# An antibody Fv against a PemK/MazF family toxin

The target is a PemK/MazF family toxin from a type II toxin-antitoxin system of Actinomycetota. Its site spans several strands and adjoining loops, mixing hydrophobic and charged side chains with exposed backbone.

Target sequence: MRGELQWAEFVHDDGTVKRRPVLELSALELTAPFVVPATTTVRGLPSEVSLAGYGVRGVLNTLAAGPIRRDSLVEVIGFVDQPLLDEVCAALAWTTGCR

Starting Fv, heavy (VH) and light (VL): VH: QVQLVQSGAEVKKPGSSVKVSCKASGGSYNLNVVGWVRQAPGQGLEWVGSVNTPLRSRNYARKFQGRVTITADKSSNIAYMELTSLRFEDTAVYYCARGYAFSILVAASNDDDDEEVWGQGTTVTVSS VL: QSALTQPPSASGSPGQSVTISCTGTYNFDLDDDFLSWYQQHAGKVPKLMIFELNKRPSGVPDRFSGSKSGNTASLTVSGLQAEDEADYYCSSFDTRKLRVVFGGGTKLTVL

The predicted pose of the binder on its target:
């Protein structure tokens, strides 16, 4: 659901599996929900939203936002509040030039 | 300078309950993310559970599911761990902590020595 | 039995290096982002020595270092000193179950 922070599995070309937190932004339940992944690589850009107050290391990276298969979402971490969703939407607007 | 101060030692009978408090004081702090760890006499560290209040997330170790409730009150800066249906093997020192081991992640920098904080521990003894 | 296996003991002489291992078992995969090491002196609270695989909090000497090869993490204590005699625990996080796991601990003796 929109506002869910979830573990997502990513399979690399060499067959290794990595897990990263992703934030679901999709207003509708989709087979390919639109998500913003977290990254530990912090560049200090307006496209990034900090998760420091939420007990999750790193930033939500709107440059990497996009659809993900729902079967890649493996476990719900928790739910963010509306202020964080507003920050993410603002960062995404910056990223896409919609400001 | 940040301290976590826990409630005092408790002696309990089997089948009863205990509620341990953990209060944050001093410095810049919050109890948004709090973990609880126990250590039985002569044994290692064992995670009991954690709460992440901003994410509305509570996670407990499988062996404590149904017997433990962990809460944190952001306004008072007090966290609680309540363990019910006490058994002899629940005899342990119970620690609260704020830090890297007890949540999904905690942001940290090399310039912030005060981000990992443990309470002094609360001895809970279960005996007849 | 923990999903993180440590040897029960390790020893070394002053000035030497000692390595303590921590291996994921029961299909538990170690993740660099969650791998931590704790030191506990007898009767004291645990102290964080390494986080995120190989990072040291301020005030932890650089003679403490962390590494990982495959599914085995290692804490290396170089220039061993008497004060390093303590119990050492590795810790990680199971992202599938949202649970914290501690290793069984290793008692380090300085001879």
């Amino acid at each position: 659901m929109r506002g869910e922070l979830q573990w997502a599995e990513f399979v690399h070309d060499d067959g290794t599996v990595k897990r990263r937190p992703v934030l679901e932004l999709s207003a509708l339940e989709l087979t390919a929900p639109f998500v913003v992944p977290a990254t530990t690589t912090v560049r200090g850009l307006p496209s990034e939203v900090s998760l420091a107050g939420y007990g999750v290391r790193g930033v939500l990276n709107t440059l990497a936002a996009g659809p993900i298969r729902r079967d890649s979402l493996v476990e719900v971490i928790g739910f963010v509040d509306q202020p964080l969703l507003d920050e993410v939407c603002a960062a995404l607007a910056w990223t896409t030039g919609c400001r | 300078q940040v301290q976590l101060v826990q409630s005092g030692a408790e002696v309990k009978k089997p089948g009863s309950s205990v509620k341990v408090s953990c209060k944050a004081s001093g410095g810049s702090y919050n109890l948004n993310v709090v973990g609880w760890v126990r250590q039985a006499p002569g044994q290692g560290l064992e995670w009991v559970g954690s709460v992440n209040t901003p994410l509305r997330s509570r996670n407990y170790a499988r062996k404590f599911q149904g017997r433990v409730t962990i809460t944190a009150d952001k306004s008072s800066n007090i966290a609680y761990m309540e363990l019910t249906s006490l058994r002899f093997e629940d005899t342990a020192v119970y620690y609260c902590a704020r830090g890297y081991a007890f949540s999904i992640l905690v942001a940290a920098s090399n310039d912030d020595d005060d981000e990992e904080v443990w309470g002094q521990g609360t001895t809970v003894t279960v005996s007849s | 039995q923990s999903a993180l296996t440590q040897p029960p003991s390790a020893s070394g002489s002053p000035g030497q290096s000692v390595t303590i291992s921590c291996t994921g078992t029961y299909n538990f995969d170690l993740d660099d982002d969650f791998l931590s090491w704790y030191q506990q002196h007898a009767g004291k609270v645990p102290k964080l020595m390494i986080f995120e695989l190989n990072k040291r909090p301020s005030g932890v000497p650089d003679r403490f270092s962390g590494s990982k090869s495959g599914n085995t993490a290692s804490l290396t204590v170089s220039g061993l000193q008497a004060e390093d005699e303590a119990d050492y625990y590795c810790s990680s996080f199971d992202t599938r179950k949202l649970r914290v796991v501690f290793g069984g601990g290793t008692k380090l003796t300085v001879l």

Every structure and binding effect described here was computed, not measured. Numbering runs sequentially along each chain. Antibody residues are marked heavy or light, and unmarked residues belong to the target.

Initially, heavy CDR2 lay against Tyr54 and the strand around Phe79, heavy CDR3 reached Trp7, Val56 and Arg57, and the light chain met Trp7, Glu9, Arg19, Arg57, Glu75 and Ile77. Each variant was built on the current lead and compared with it.

## Light CDR3 beside Trp7

Predicted affinity after light L98N stood above that of the starting design. Leucine had rested against Glu75 and Ile77, whereas asparagine hydrogen-bonded to Trp7 and the Val76 backbone. A small amide probably suited these polar partners better, although light Thr95 lost its hydrogen bond to Arg19. This variant became the current lead.

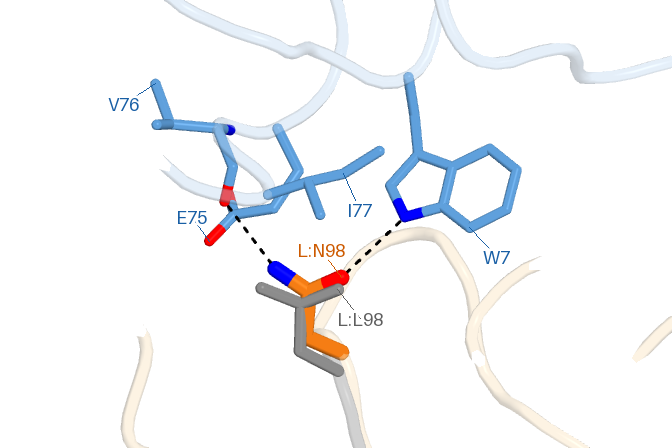
Light L98N near Trp7, Glu75, Val76 and Ile77, with the old side chain gray, the new one orange and target residues blue. Throughout, dashed lines are the polar contacts of just the one model drawn; the discussion ignores those that don't recur across predictions.

As a result of light N98F, predicted affinity decreased. The ring leaned on Trp7 and Glu75 but could not replace the amide's hydrogen bonds, suggesting that polar pairing mattered more here than bulk. Light Asn98 stayed.

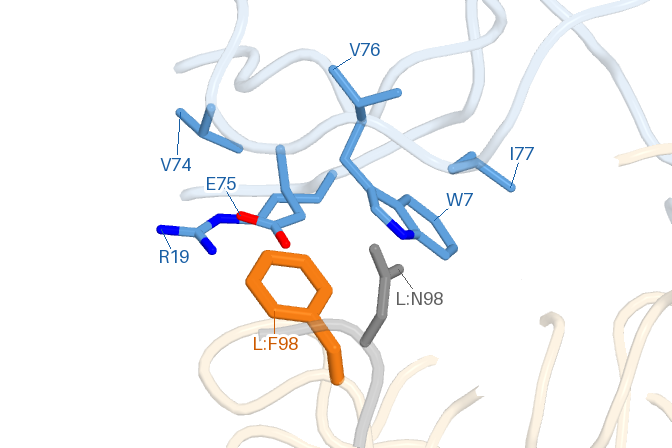
Light N98F beside Trp7, Glu75 and Val76.

## The heavy-chain loops

Heavy S109P rendered the binder neither more nor less potent in the prediction. This CDR3 serine had only grazed Arg57, and proline made no lasting contact. Neither residue seemed to contribute much, and serine was kept.

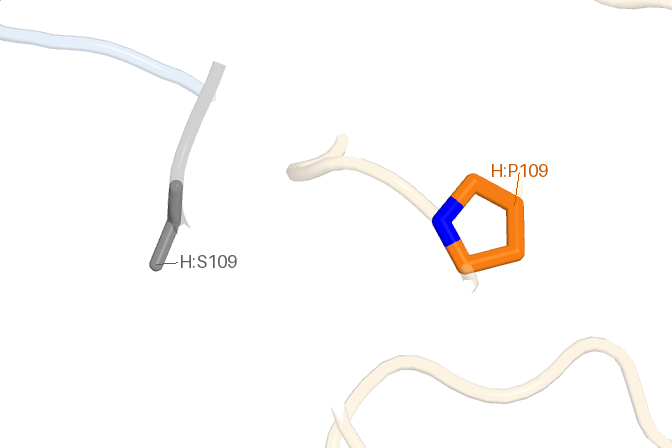
Heavy S109P, with the old binder laid onto the new pose and no target residue near enough to draw.

Heavy S57R, in CDR2, made the modelled binder less sticky toward the target. Serine had hydrogen-bonded to the Ile77 backbone, while arginine merely lay along Ile77 and Gly78. A short hydroxyl apparently fitted this strand better, so serine remained.

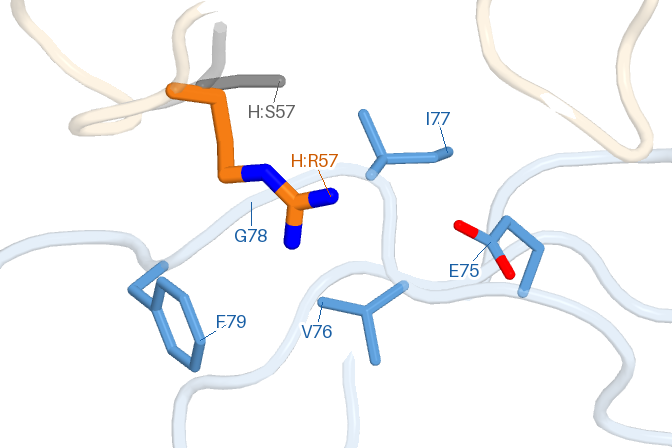
Heavy S57R beside Ile77 and Gly78.

Predicted affinity after heavy L55Y fell far below that of the current lead. Leucine had nestled against Leu5 and Tyr54 while its backbone paired with Phe79. The rejected tyrosine variant had no reliable docking arrangement, so crowding by the larger ring was only a possible explanation.

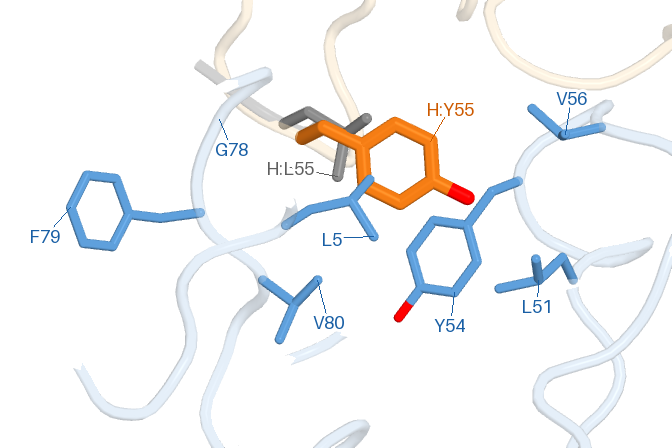
Heavy L55Y among Leu5, Tyr54 and Phe79.

With heavy N32T, in CDR1, computed affinity held. Threonine gave up asparagine's hydrogen bond to the Gly53 backbone, while heavy Val106 gained contact with Pro21, Thr39 and Thr40. The bond was either dispensable or compensated, and the lead was unchanged.

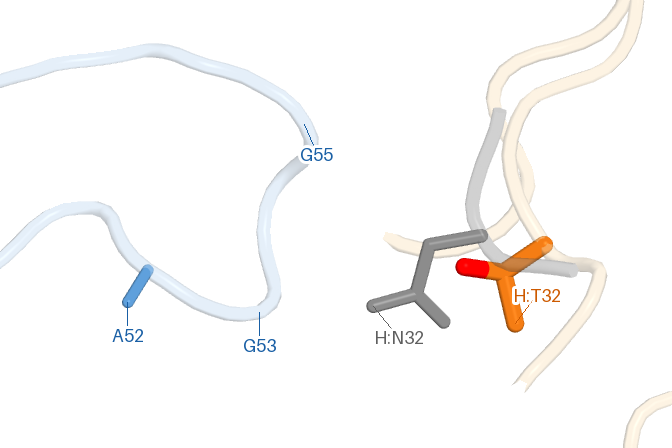
Heavy N32T near Gly53 and Gly55.

Heavy N52T + L55S + A108D rendered the binder far less potent in the prediction, and no dependable complex emerged. Previously, heavy Asn52 had bonded to the Tyr54 backbone, heavy Leu55 had covered Leu5 and Tyr54, and heavy Ala108 had skimmed Thr40 and Arg57. Losing leucine's hydrophobic bulk was a plausible cause, but no mutation was isolated. All were discarded.

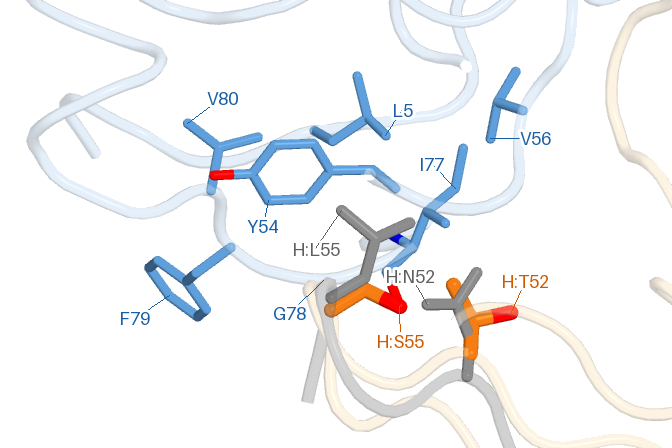
Heavy L55S and N52T near Leu5, Tyr54 and Phe79.

## Heavy CDR3 and the surrounding contacts

Heavy L105P + heavy A108G + light L30V made the modelled binder stickier. Heavy position 105 moved its contacts from Pro21, Val56 and Arg57 to Trp7, and heavy Gly108 bonded through its backbone to Thr40. Heavy Ile104 gained backbone pairing with Gly55, and heavy Val106 reached Pro21 and Ala38. Light position 30 had no steady contact with either side chain. Proline's rigidity and glycine's freedom may have reseated the loop, but credit belonged to the set, which became the current lead.

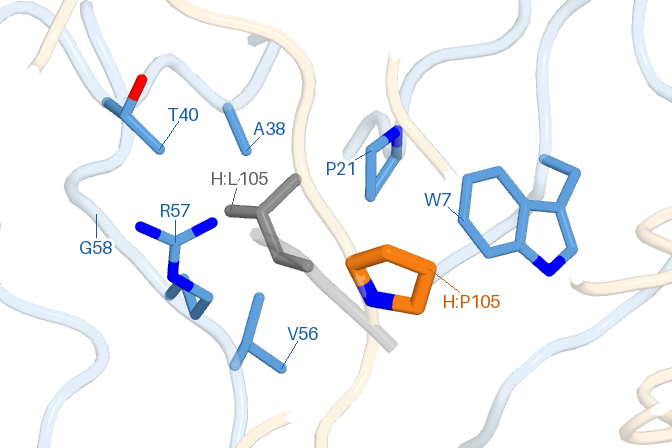
Heavy L105P among Trp7, Pro21, Val56 and Arg57.

Predicted affinity after heavy N110D stood level with that of the current lead. Asparagine had brushed Thr40, and aspartate brushed Thr40 and Thr41. The new charge found no salt-bridge partner and was not adopted.

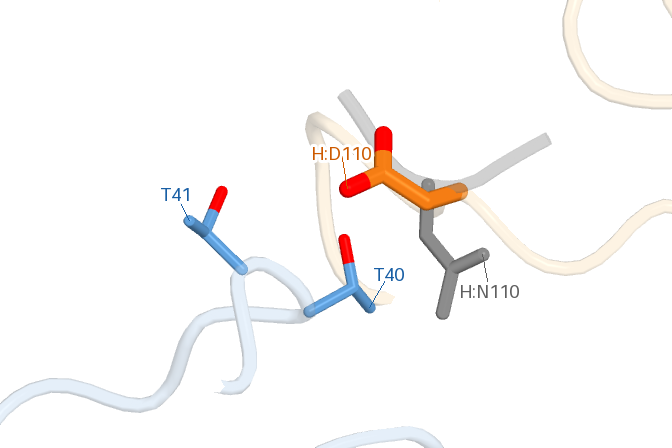
Heavy N110D beside Thr40 and Thr41.

Following heavy S103K + heavy N110D + light F93Y, computed affinity held. Lysine lay more fully against Gly55 than serine had, aspartate drifted from Thr40, and tyrosine preserved phenylalanine's contact with Trp7. Neither the new charges nor the ring hydroxyl made a polar bond to the target, and the lead stayed.

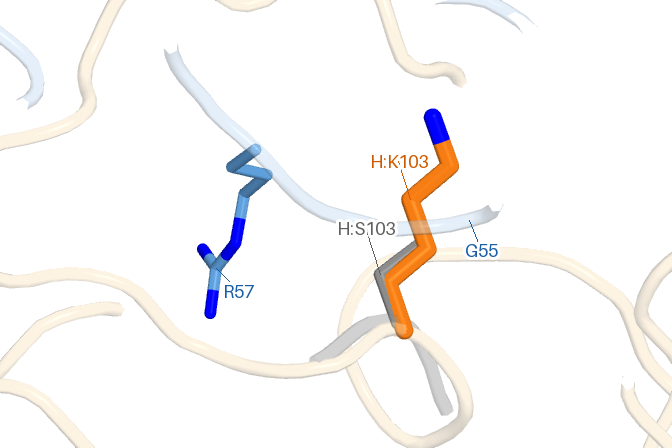
Heavy S103K near Gly55 and Arg57.

Heavy V106L left the binder's predicted potency about the same. Leucine kept valine's contacts with Pro21, Ala38, Thr40 and Arg57, exchanging Thr39 for Val56. This patch seemed to accept either aliphatic side chain, and valine was retained.

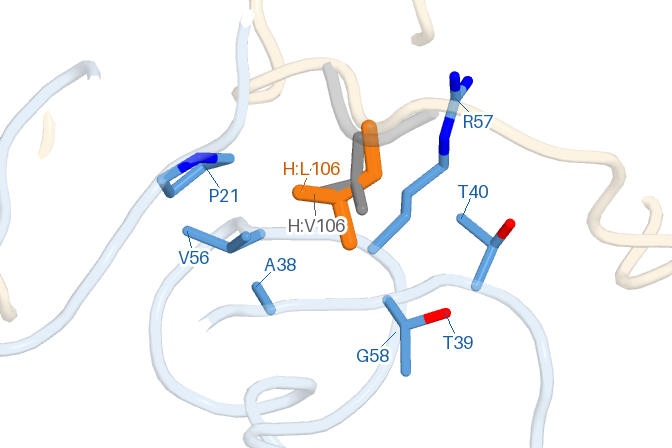
Heavy V106L among Pro21, Ala38, Thr39, Thr40, Val56 and Arg57.

Heavy L55I + heavy I104L + light T95W made the modelled binder no more or less sticky. Heavy Ile55 kept Tyr54 and the Phe79 backbone bond but exchanged Leu5 for Gly78. Heavy Leu104 added Pro21 and lost its pairing with Gly55. Light Trp95 spread onto Glu9 and Val74 and bonded through its backbone to Trp7, surrendering threonine's hydrogen bond to Arg19. Gains may have offset losses, and none of these mutations was kept.

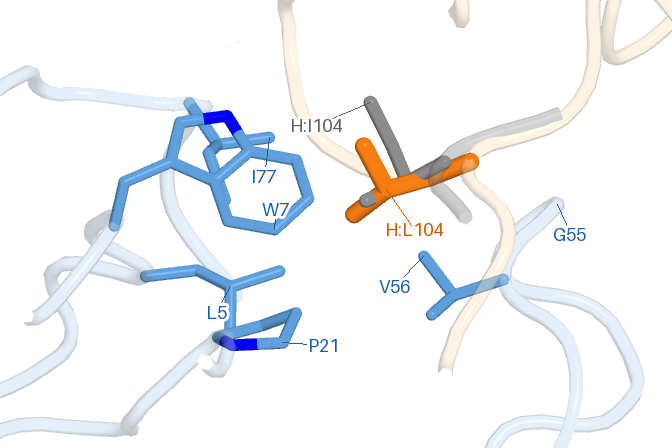
Heavy I104L among Trp7, Pro21, Gly55, Val56 and Ile77.

Predicted affinity after heavy S57V + light K97V + light N98R stood far below that of the current lead. Heavy Val57 could not reproduce serine's bond to the Ile77 backbone, and light position 97 remained without steady contact. Light Arg98 formed a salt bridge with Glu75 and kept the Val76 bond, but lost the one to Trp7. The missing hydrogen bonds fitted the earlier losses at heavy 57 and light 98, though blame could not be apportioned. The set was dropped.

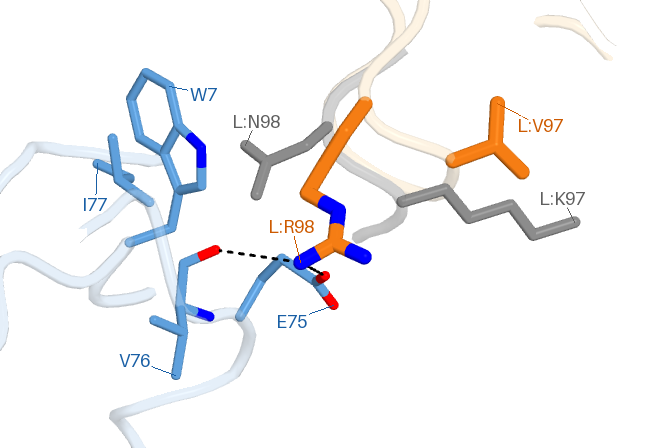
Light N98R and K97V near Trp7, Glu75 and Val76.

As a result of heavy A107P, predicted affinity increased. Alanine had made only glancing contact with Arg20 and Thr40. Proline settled against Arg20, and its backbone hydrogen-bonded to both residues, while heavy Ser109 gained a backbone bond to Thr41. The ring probably held the loop in a shape that presented its backbone to the target. This variant became the current lead.

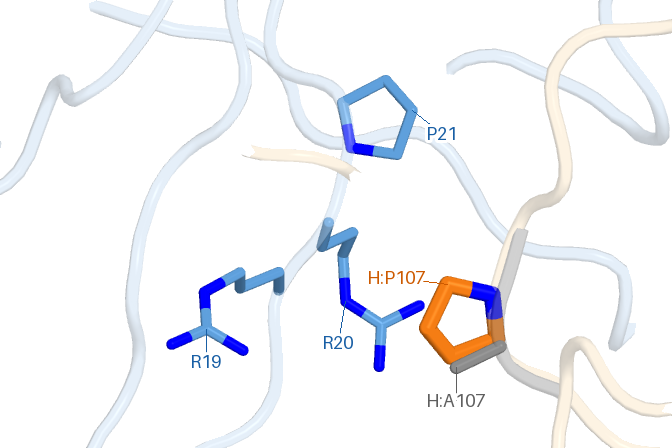
Heavy A107P beside Arg19, Arg20 and Pro21.

## Heavy CDR3 and light CDR1

Heavy Y100H + heavy N110D + light D31N rendered the binder less potent in the prediction. Histidine largely lost tyrosine's contact with Arg57, heavy position 110 still only skimmed Thr40, and light Asn31 newly grazed Val17 and Arg19. The bond from heavy Ser109 to Thr41 also disappeared. Looser contact around heavy CDR3 may have been responsible, and the set was rejected.

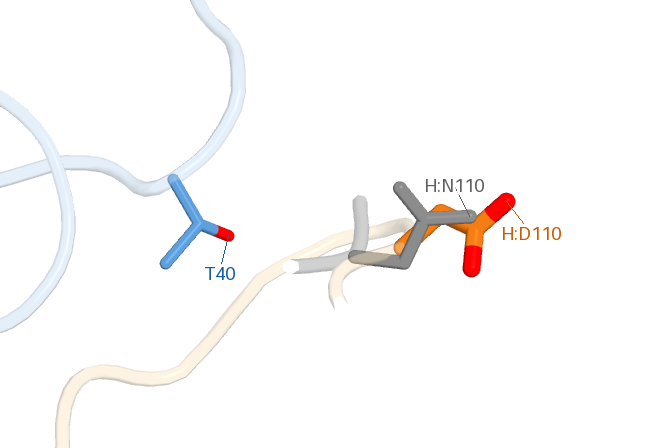
Heavy N110D, from the combined variant, near Thr40.

Heavy N110D alone, now alongside heavy Pro107, left the modelled binder about as sticky as before. Aspartate sat closer against Thr40, and heavy Asp114 gained a salt bridge to Arg57. These additions brought no evident benefit, so asparagine stayed.

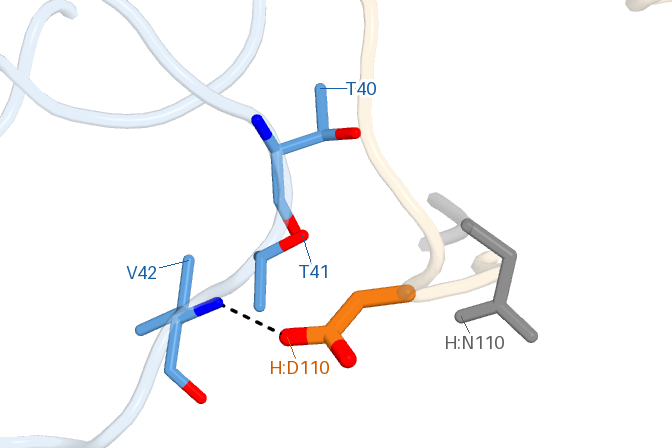
Heavy N110D beside Thr40, Thr41 and Val42.

Predicted affinity after heavy Y100H + heavy D111Y + light F34G stood level with that of the current lead. Histidine replaced tyrosine's packing against Arg57 with a backbone hydrogen bond, heavy position 111 had no steady contact before or after, and glycine removed the light Phe34 contact with Trp7. New hydrogen bonds to Thr40, Val42 and Arg57 may have compensated. Histidine at heavy 100 was thus not always costly, but the lead was unchanged.

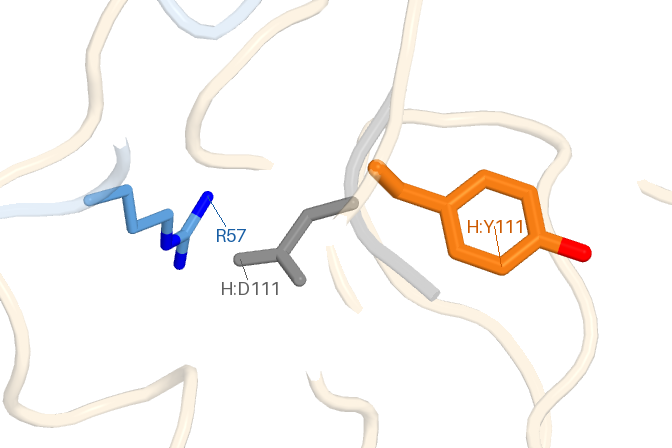
Heavy D111Y with Arg57 drawn.

With light D31N alone, computed affinity held. Neither side chain engaged the target steadily, and aspartate was kept. Like heavy N110D, this mutation could not by itself account for the earlier combined loss.

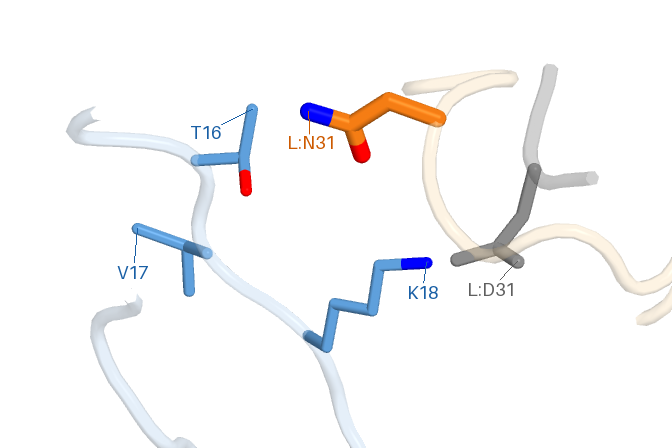
Light D31N near Thr16, Val17 and Lys18.

## What the target wants from a binder

The best design carried heavy L105P + A107P + A108G and light L30V + L98N. It had a confidently modelled interface and was predicted to bind far better than the starting Fv.

Final sequences: VH: QVQLVQSGAEVKKPGSSVKVSCKASGGSYNLNVVGWVRQAPGQGLEWVGSVNTPLRSRNYARKFQGRVTITADKSSNIAYMELTSLRFEDTAVYYCARGYAFSIPVPGSNDDDDEEVWGQGTTVTVSS VL: QSALTQPPSASGSPGQSVTISCTGTYNFDVDDDFLSWYQQHAGKVPKLMIFELNKRPSGVPDRFSGSKSGNTASLTVSGLQAEDEADYYCSSFDTRKNRVVFGGGTKLTVL

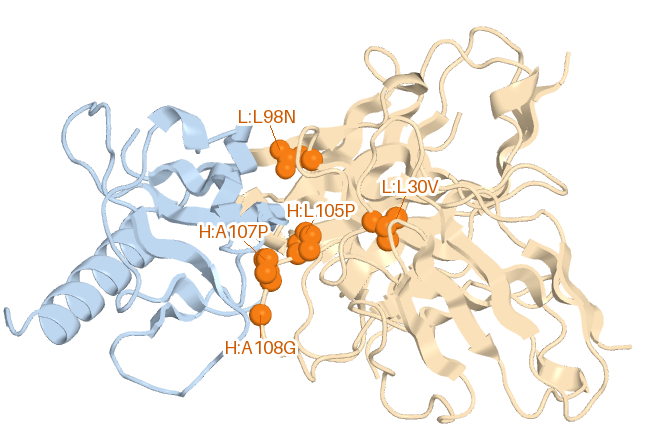
The final complex, with the target pale blue, the binder pale orange and side chains that differ from the start as orange spheres.

The predictions favored a heavy CDR3 that combined hydrophobic contact with backbone hydrogen bonding. Heavy Ile104 covered Trp7, Val56 and Ile77, and heavy Val106 occupied the patch around Pro21 and Ala38, with leucine tolerated at either position. Heavy Pro105, Pro107 and Gly108 belonged to a loop that met Trp7, Arg20 and Thr40, and among these only Pro107 was shown to help on its own.

They also favored a branched aliphatic residue at heavy 55 against Tyr54, a small hydroxyl at heavy 57, and asparagine at light 98 to bond with Trp7 and the Val76 backbone. Salt bridges from light Glu52 to Arg57 and from light Arg96 to Glu9 were present in both the starting and final designs, but neither residue was varied.

The changes to avoid, by these predictions, were tyrosine at heavy 55, arginine at heavy 57 and phenylalanine at light 98. Combinations that put serine at heavy 55, or removed heavy Ser57 and light Asn98 together, fared far worse than the lead. Changing the charge at heavy 110 or light 31 offered no predicted gain.